Editing a nanobody against a DUF6985 protein

The target is a DUF6985 domain-containing protein from Actinomycetes, possibly a single domain of it. The site combines a helical patch rich in aromatic side chains with loops bearing several acidic residues.

Target sequence: MTGTINFDYDTEYDLYVSDPVAVPQLGISSTTFRFEKELVDTAGLPRIRAAIDALRSSTTDLIVQATPYVYQLYKLYFDMADKYDWEQYLPDLPEAEVWNLVNEVGSWCTVVREDDHVLIAVECDVEWDVEHGMMMVYRDGATLVKVGSAAEAYTNVDGSIFGEEG

Starting nanobody: QVQLVESGGGLVQPGGSLRLSCAASGSAISDLATGWYRQAPGEQRESVASMGTDGDTDYADSVKGRFTISRDNAKNTVALQMNSLKPEDTAVYYCHALTLIEERPAFYWGQGTQVTVSS

Structure prediction before any mutation:
């Protein structure tokens, strides 16, 4: 990746915020990486930068990798809505079309620490959960560890990507 | 903002009963479609019982005749009465709700309450 990513402290939100950067492997032309002050104390800026750089330089097609899990999440919400005759608000569509219901990938990205790992939660705006949204969580760069509601914990207790929240 | 808080879980012997309760805040329970999901270790979360805003109920085949969902509008709660409990009913039980905000779905989950059926 070119250039060193800069972080500025935003006093309004009490967070460090990166300059806008791309994550091409997720189709993101511009996003910001955000984290609390104590992440610098506990992980250090070099580890934070390394995780962001690894995500941005991944050779894996991150959209293709995430697609089956995004579809499983959508189907959970579709099935709940269908039980109440609300399917007119959530269309029944094939897996290949699930991204049509994702309004924005990476509105921002949250960086946190879990044990000895740096996690990056890519926050997404989705049609099926306008209040909370979706997150795709990557561990130590580009290792996908969760797809779920952005209101959930960053990882599942059983270590699955989709399923059992912590 | 709608919040859901479950209670009533615990340890019970096979054939026993438990009553789960879910207190809602931030919205009247009568305006919410509500229900219960459960998740056993290593399993996906599955629907157990649901109730529409009109009071219509639906149940998973595995619990029909044993579980009853009910709603108390005055207390702003939804409950799950679980009778004839079996070891396979062991799971974390989640209260959930959904509503429309400007004709778009909004979904809410409680924190879960553990139910363990063991002798």
């Amino acid at each position: 990746m070119t250039g060193t990513i800069n972080f500025d402290y935003d006093t309004e939100y009490d967070l460090y915020v990166s300059d806008p950067v791309a994550v091409p492997q997720l189709g993101i032309s511009s996003t910001t990486f955000r984290f609390e002050k104590e992440l610098v104390d506990t992980a250090g800026l070099p580890r934070i930068r390394a995780a962001i750089d690894a995500l941005r330089s991944s050779t894996t097609d991150l959209i293709v990798q995430a697609t089956p899990y995004v579809y499983q999440l959508y189907k959970l919400y579709f099935d709940m809505a269908d039980k109440y005759d609300w399917e007119q608000y959530l269309p029944d569509l094939p897996e290949a079309e699930v991204w049509n219901l994702v309004n924005e990938v990476g509105s921002w990205c949250t960086v946190v620490r879990e044990d000895d790992h740096v996690l990056i939660a890519v926050e997404c705006d989705v049609e099926w959960d306008v209040e909370h949204g979706m997150m795709m969580v990557y561990r130590d760069g580009a290792t996908l560890v969760k797809v779920g509601s952005a209101a959930e914990a960053y990882t599942n207790v059983d270590g699955s990507i989709f399923g059992e929240e912590g | 903002q709608v919040q859901l808080v479950e209670s009533g879980g615990g340890l019970v012997q096979p054939g026993g009963s438990l009553r789960l309760s879910c207190a809602a805040s931030g919205s009247a329970i009568s305006d919410l479609a509500t229900g219960w999901y459960r998740q056993a270790p290593g399993e996906q979360r599955e629907s157990v019982a649901s109730m529409g805003t009109d009071g219509d109920t639906d149940y998973a085949d595995s619990v029909k005749g044993r579980f009853t969902i009910s709603r108390d509008n005055a207390k702003n709660t939804v409950a799950l009465q679980m009778n004839s409990l079996k070891p396979e009913d062991t799971a974390v039980y989640y209260c959930h709700a959904l509503t429309l905000i400007e004709e778009r779905p909004a979904f809410y989950w409680g924190q879960g309450t553990q139910v363990t059926v063991s002798s």

All structures and outcomes here are computed, not measured. Numbering is sequential along each chain, with no antibody scheme. Each variant edits the incumbent, the best design so far. Residues belong to the nanobody unless marked as the target's.

1. Q: What comes of threonine in place of Ser50 (CDR2) and tyrosine in place of Leu98 (CDR3)? Both originals touch target Tyr84, and Leu98 also meets target Met80 and Trp86. A: The variant ranks worse and is dropped. It has no reliable docking, so contacts cannot explain why.

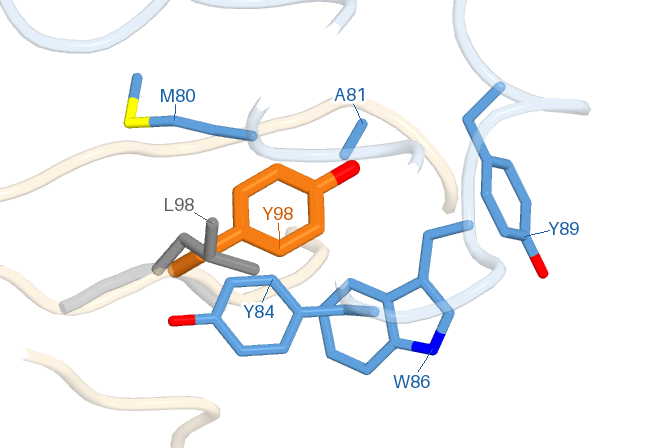
Tyrosine (orange) in place of Leu98 (gray), with target Met80, Tyr84 and Trp86 in blue. The close-ups each come from a single predicted structure, whose polar contacts are dashed; the text counts only contacts that most of the models share.

2. Q: Leu100 in CDR3 rests against target Trp86 and Tyr89. How does isoleucine fare in its place? A: It scores about level, and the incumbent stays. Isoleucine touches the same rings, suggesting that branching matters little here.

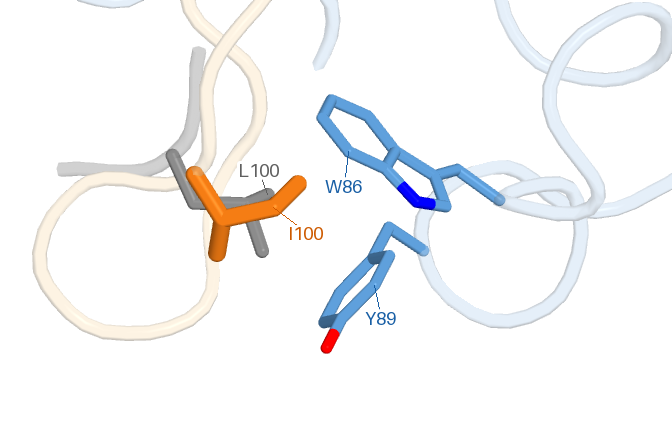
Isoleucine in place of Leu100, beside target Trp86 and Tyr89.

3. Q: What about tryptophan in place of Leu100, against those same rings? A: It is inferior by the score, so leucine stays. The model finds no dependable pose; the indole may be too bulky.

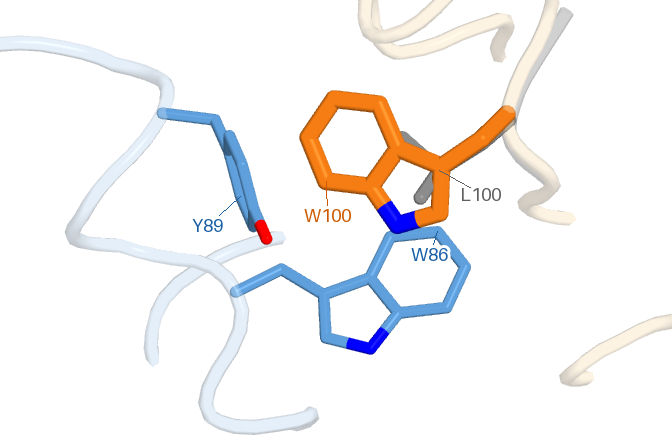
Tryptophan in place of Leu100, beside target Trp86 and Tyr89.

4. Q: Thr34 (CDR1) hydrogen-bonds through its backbone to target Tyr84, while Thr53 (CDR2) lacks a consistent partner. What follows from serine in place of Thr34 and isoleucine in place of Thr53? A: The variant ranks better and becomes the incumbent. Ser34 keeps the bond, Ile53 reaches target Trp86 and Glu103 meets target Tyr89, though Phe107 loses a backbone bond to target His132. Covering the tryptophan plausibly helps, but neither edit is isolated.

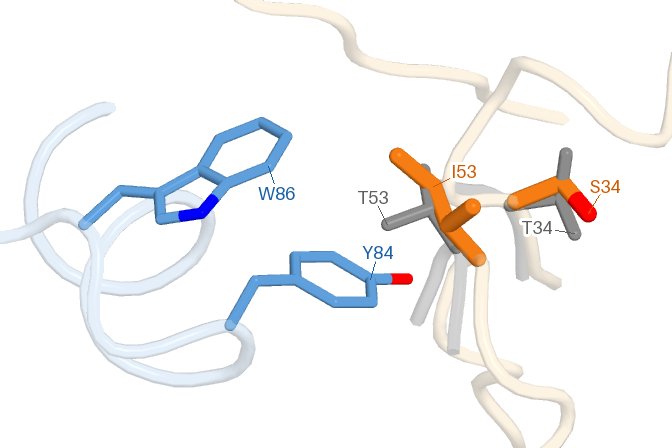
Serine in place of Thr34 and isoleucine in place of Thr53, with target Tyr84 and Trp86.

5. Q: Pro105 in CDR3 lies against target Tyr89 and Leu90. What does leucine do in its place? A: The predicted effect is positive, and the edit is kept. Leu105 contacts target Trp86 and Tyr89, so its longer nonpolar side chain probably covers the aromatic patch better.

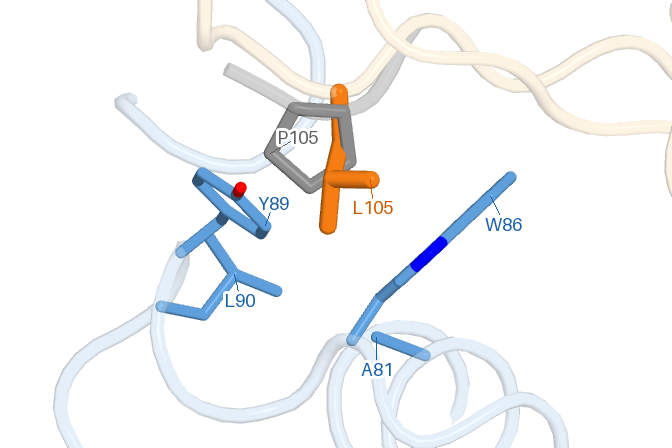
Leucine in place of Pro105, near target Trp86, Tyr89 and Leu90.

6. Q: What happens with glycine in place of both Leu100 and Leu105, which share target Trp86 and Tyr89? A: The variant scores far below the incumbent and is discarded. No convincing complex emerges, likely because glycine removes nonpolar surface and loosens the loop.

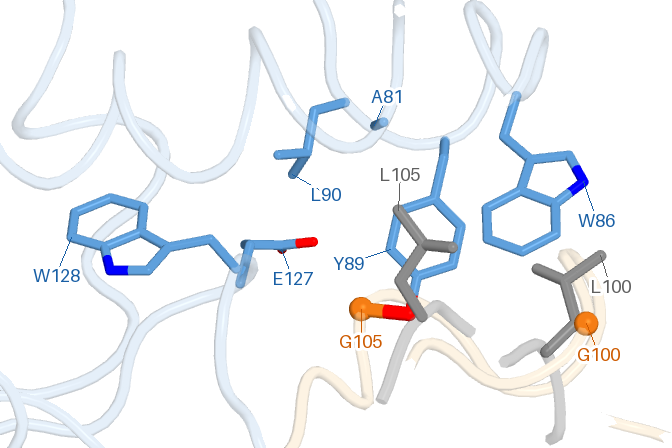
Glycine in place of Leu100 and Leu105, near target Trp86, Tyr89 and Leu90.

7. Q: Ser34 bonds to target Tyr84, and Leu105 touches target Trp86 and Tyr89. How do threonine in place of Ser34 and proline in place of Leu105 compare? A: The variant is predicted to bind far worse, so the incumbent holds. Thr34 keeps the backbone bond, but Pro105 trades target Trp86 for Leu90, and Asp58's salt bridge to target Lys83 is among the polar contacts lost. Variant 5 suggests that proline bears some of the blame.

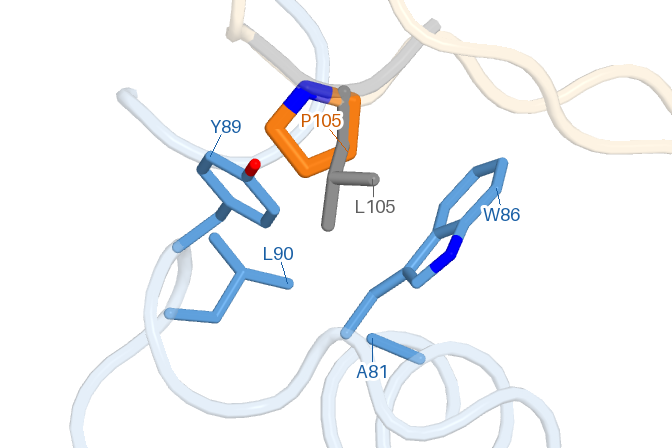
Proline in place of Leu105, near target Trp86, Tyr89 and Leu90.

8. Q: How does phenylalanine in place of Leu100 suit its neighbors, target Trp86 and Tyr89? A: The ranking is essentially unchanged, and leucine remains. Phe100 touches both rings, while losses elsewhere include Arg104's salt bridge to target Glu127. A single ring apparently fits without net benefit.

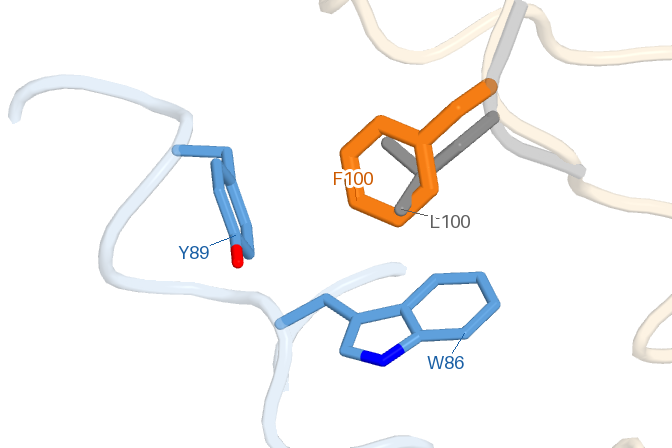
Phenylalanine in place of Leu100, beside target Trp86 and Tyr89.

9. Q: Leu98 sits among target Met80, Tyr84 and Trp86, and Arg104 (CDR3) pairs with target Glu127. What of phenylalanine in place of Leu98 and glycine in place of Arg104? A: The predicted effect is strongly negative, and neither is kept. The pose is uncertain, leaving crowding at 98 and a floppier loop as possible causes.

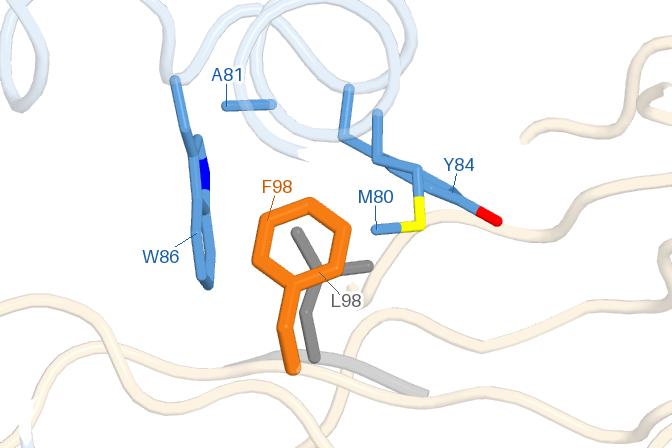
Phenylalanine in place of Leu98, among target Met80, Tyr84 and Trp86.

10. Q: Arg104 pairs with target Glu127, and Leu105 meets target Trp86 and Tyr89. What results from alanine in place of Arg104 and valine in place of Leu105? A: The variant roughly ties with the incumbent, which stays. The salt bridge disappears, Val105 retains both rings, and Phe107 gains target Ala81 and Leu90. The bridge seems dispensable, unless other changes compensate.

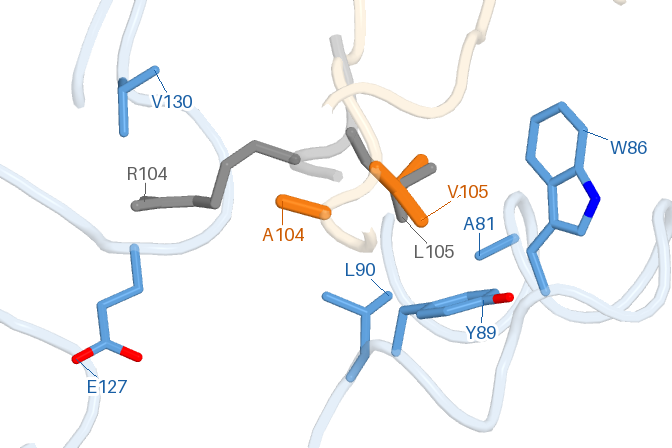
Alanine in place of Arg104 and valine in place of Leu105, with target Trp86, Tyr89 and Glu127.

11. Q: Phe107 in CDR3 nestles against target Tyr77, Met80 and Trp128. How does histidine fare in its place? A: It is far superior by the score and is carried forward. His107 contacts target Tyr77, Met80 and Asp129, and its backbone hydrogen-bonds to target Asp129 and His132. Gly35 takes over Ser34's bond to target Tyr84. A smaller, polar ring probably suits this border between helix and acidic loop.

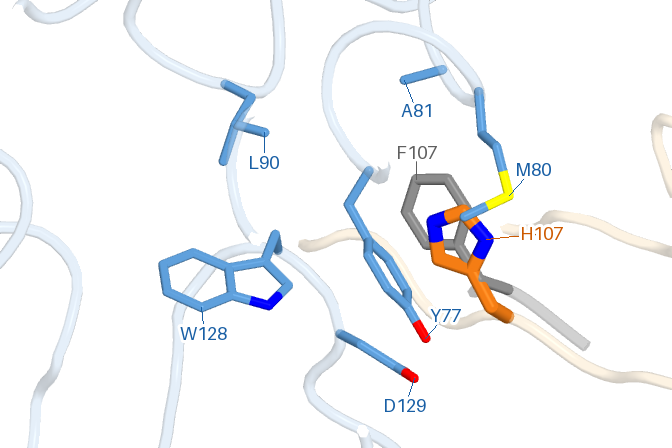
Histidine in place of Phe107, with target Tyr77, Met80, Trp128 and Asp129.

12. Q: In CDR1, Ala33 touches target Tyr84 and the Gly35 backbone bonds to it. What follows from phenylalanine in place of Ala33 and glutamate in place of Gly35? A: The variant ranks far worse and is dropped. Phe33 keeps the contact and Glu35 forms a salt bridge with target Lys83, but position 35 and His96 lose their hydrogen bonds to target Tyr84. Added bulk may unseat that tyrosine.

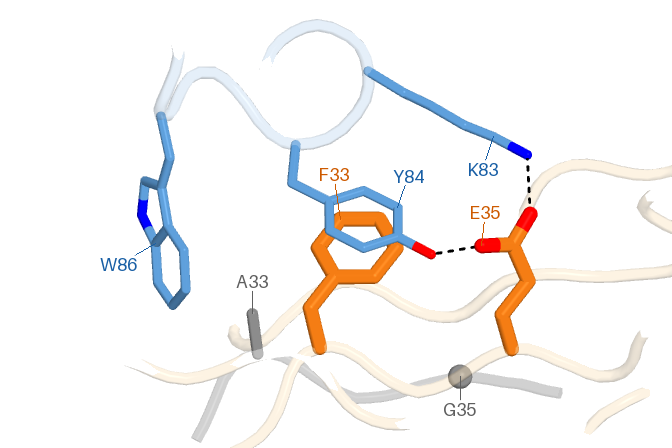
Phenylalanine in place of Ala33 and glutamate in place of Gly35, with target Lys83, Tyr84 and Trp86.

13. Q: Ile53 covers target Trp86, while Arg104 now engages target Asp125, Glu127 and Val130. What about threonine in place of Ile53 and proline in place of Arg104? A: The pair scores far below the incumbent and is set aside. With no trustworthy pose, lost packing and a distorted CDR3 remain guesses.

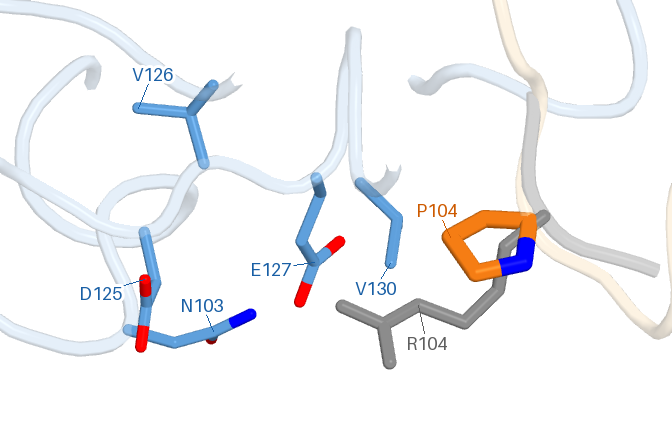
Proline in place of Arg104, near target Asp125, Glu127 and Val130.

14. Q: Ser50 touches target Tyr84, and Leu100 touches target Trp86 and Tyr89. What comes of aspartate in place of Ser50 and isoleucine in place of Leu100? A: The variant is far inferior by the score and is not kept. Ile100 retains its partners and Asp50 bonds to target Lys83 and Tyr84, yet Gly35 and His96 lose their bonds to that tyrosine. Since isoleucine is neutral in variant 2, aspartate is the likelier cause.

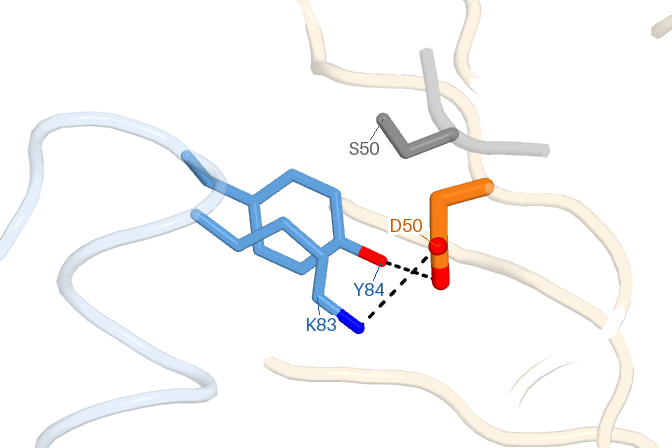
Aspartate in place of Ser50, beside target Lys83 and Tyr84.

15. Q: Leu105 now contacts target Tyr89 and Leu90 and bonds backbone to backbone with target Val130. What does phenylalanine do in its place? A: It is predicted to bind worse, so leucine stays. Phe105 adds target Ala81, Trp86 and Trp128, but Tyr108 loses its hydrogen bond to target Glu131. The larger ring may strain the loop's fit.

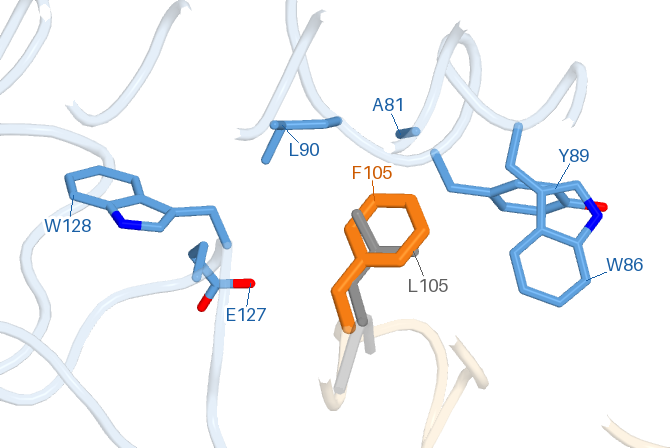
Phenylalanine in place of Leu105, among target Ala81, Trp86, Tyr89, Leu90 and Trp128.

16. Q: In CDR3, Thr99 only grazes target Trp86, as Glu103 does target Tyr89. How do lysine in place of Thr99 and glycine in place of Glu103 fare? A: The variant scores above the incumbent and replaces it. Both positions remain peripheral. Ala33 gains target Trp86, Ser50 bonds to the backbone of target Lys83, and Leu105 leaves target Leu90. Direct contacts offer no explanation; altered loop shape or more positive charge near an acidic target may help.

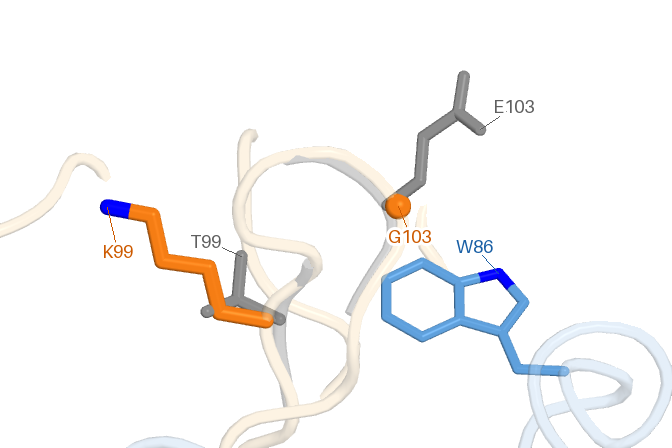
Lysine in place of Thr99 and glycine in place of Glu103, with target Trp86.

Variant 16 is the best overall and ranks far better than the start. It carries Ser34, Ile53, Lys99, Gly103, Leu105 and His107, and its interface is predicted with confidence.

Final sequence: QVQLVESGGGLVQPGGSLRLSCAASGSAISDLASGWYRQAPGEQRESVASMGIDGDTDYADSVKGRFTISRDNAKNTVALQMNSLKPEDTAVYYCHALKLIEGRLAHYWGQGTQVTVSS

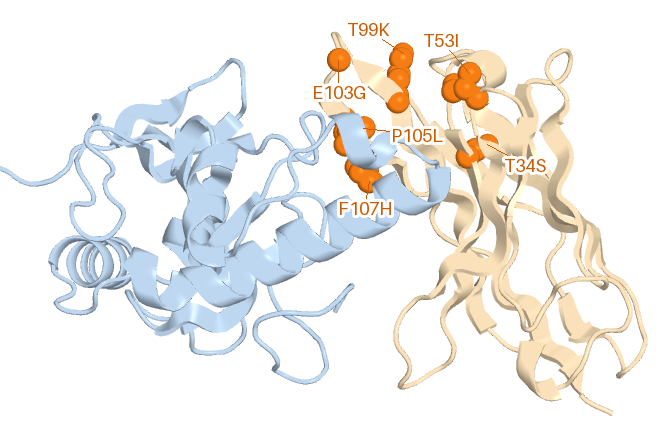
The final complex, with the target pale blue, the nanobody pale orange and side chains changed from the start as orange spheres.

Against this target, the predictions favor medium-sized nonpolar side chains at 53, 98, 100 and 105, around target Trp86 and Tyr89. The clearest single-edit gains are leucine at 105 and especially histidine at 107, which in the final model also bonds to the backbone of target Trp128. Position 100 tolerates isoleucine or phenylalanine, and Arg104's salt bridge appears optional. Small residues at 33, 35 and 50 seem to let target Tyr84 keep its hydrogen bonds with Gly35 and His96.

The predictions disfavor tryptophan at 100 and phenylalanine or proline at 105. Less certainly, since the evidence comes from paired edits, they disfavor aromatics at 33 or 98, acids at 35 or 50, glycine at 100 and 105, and glycine or proline at 104.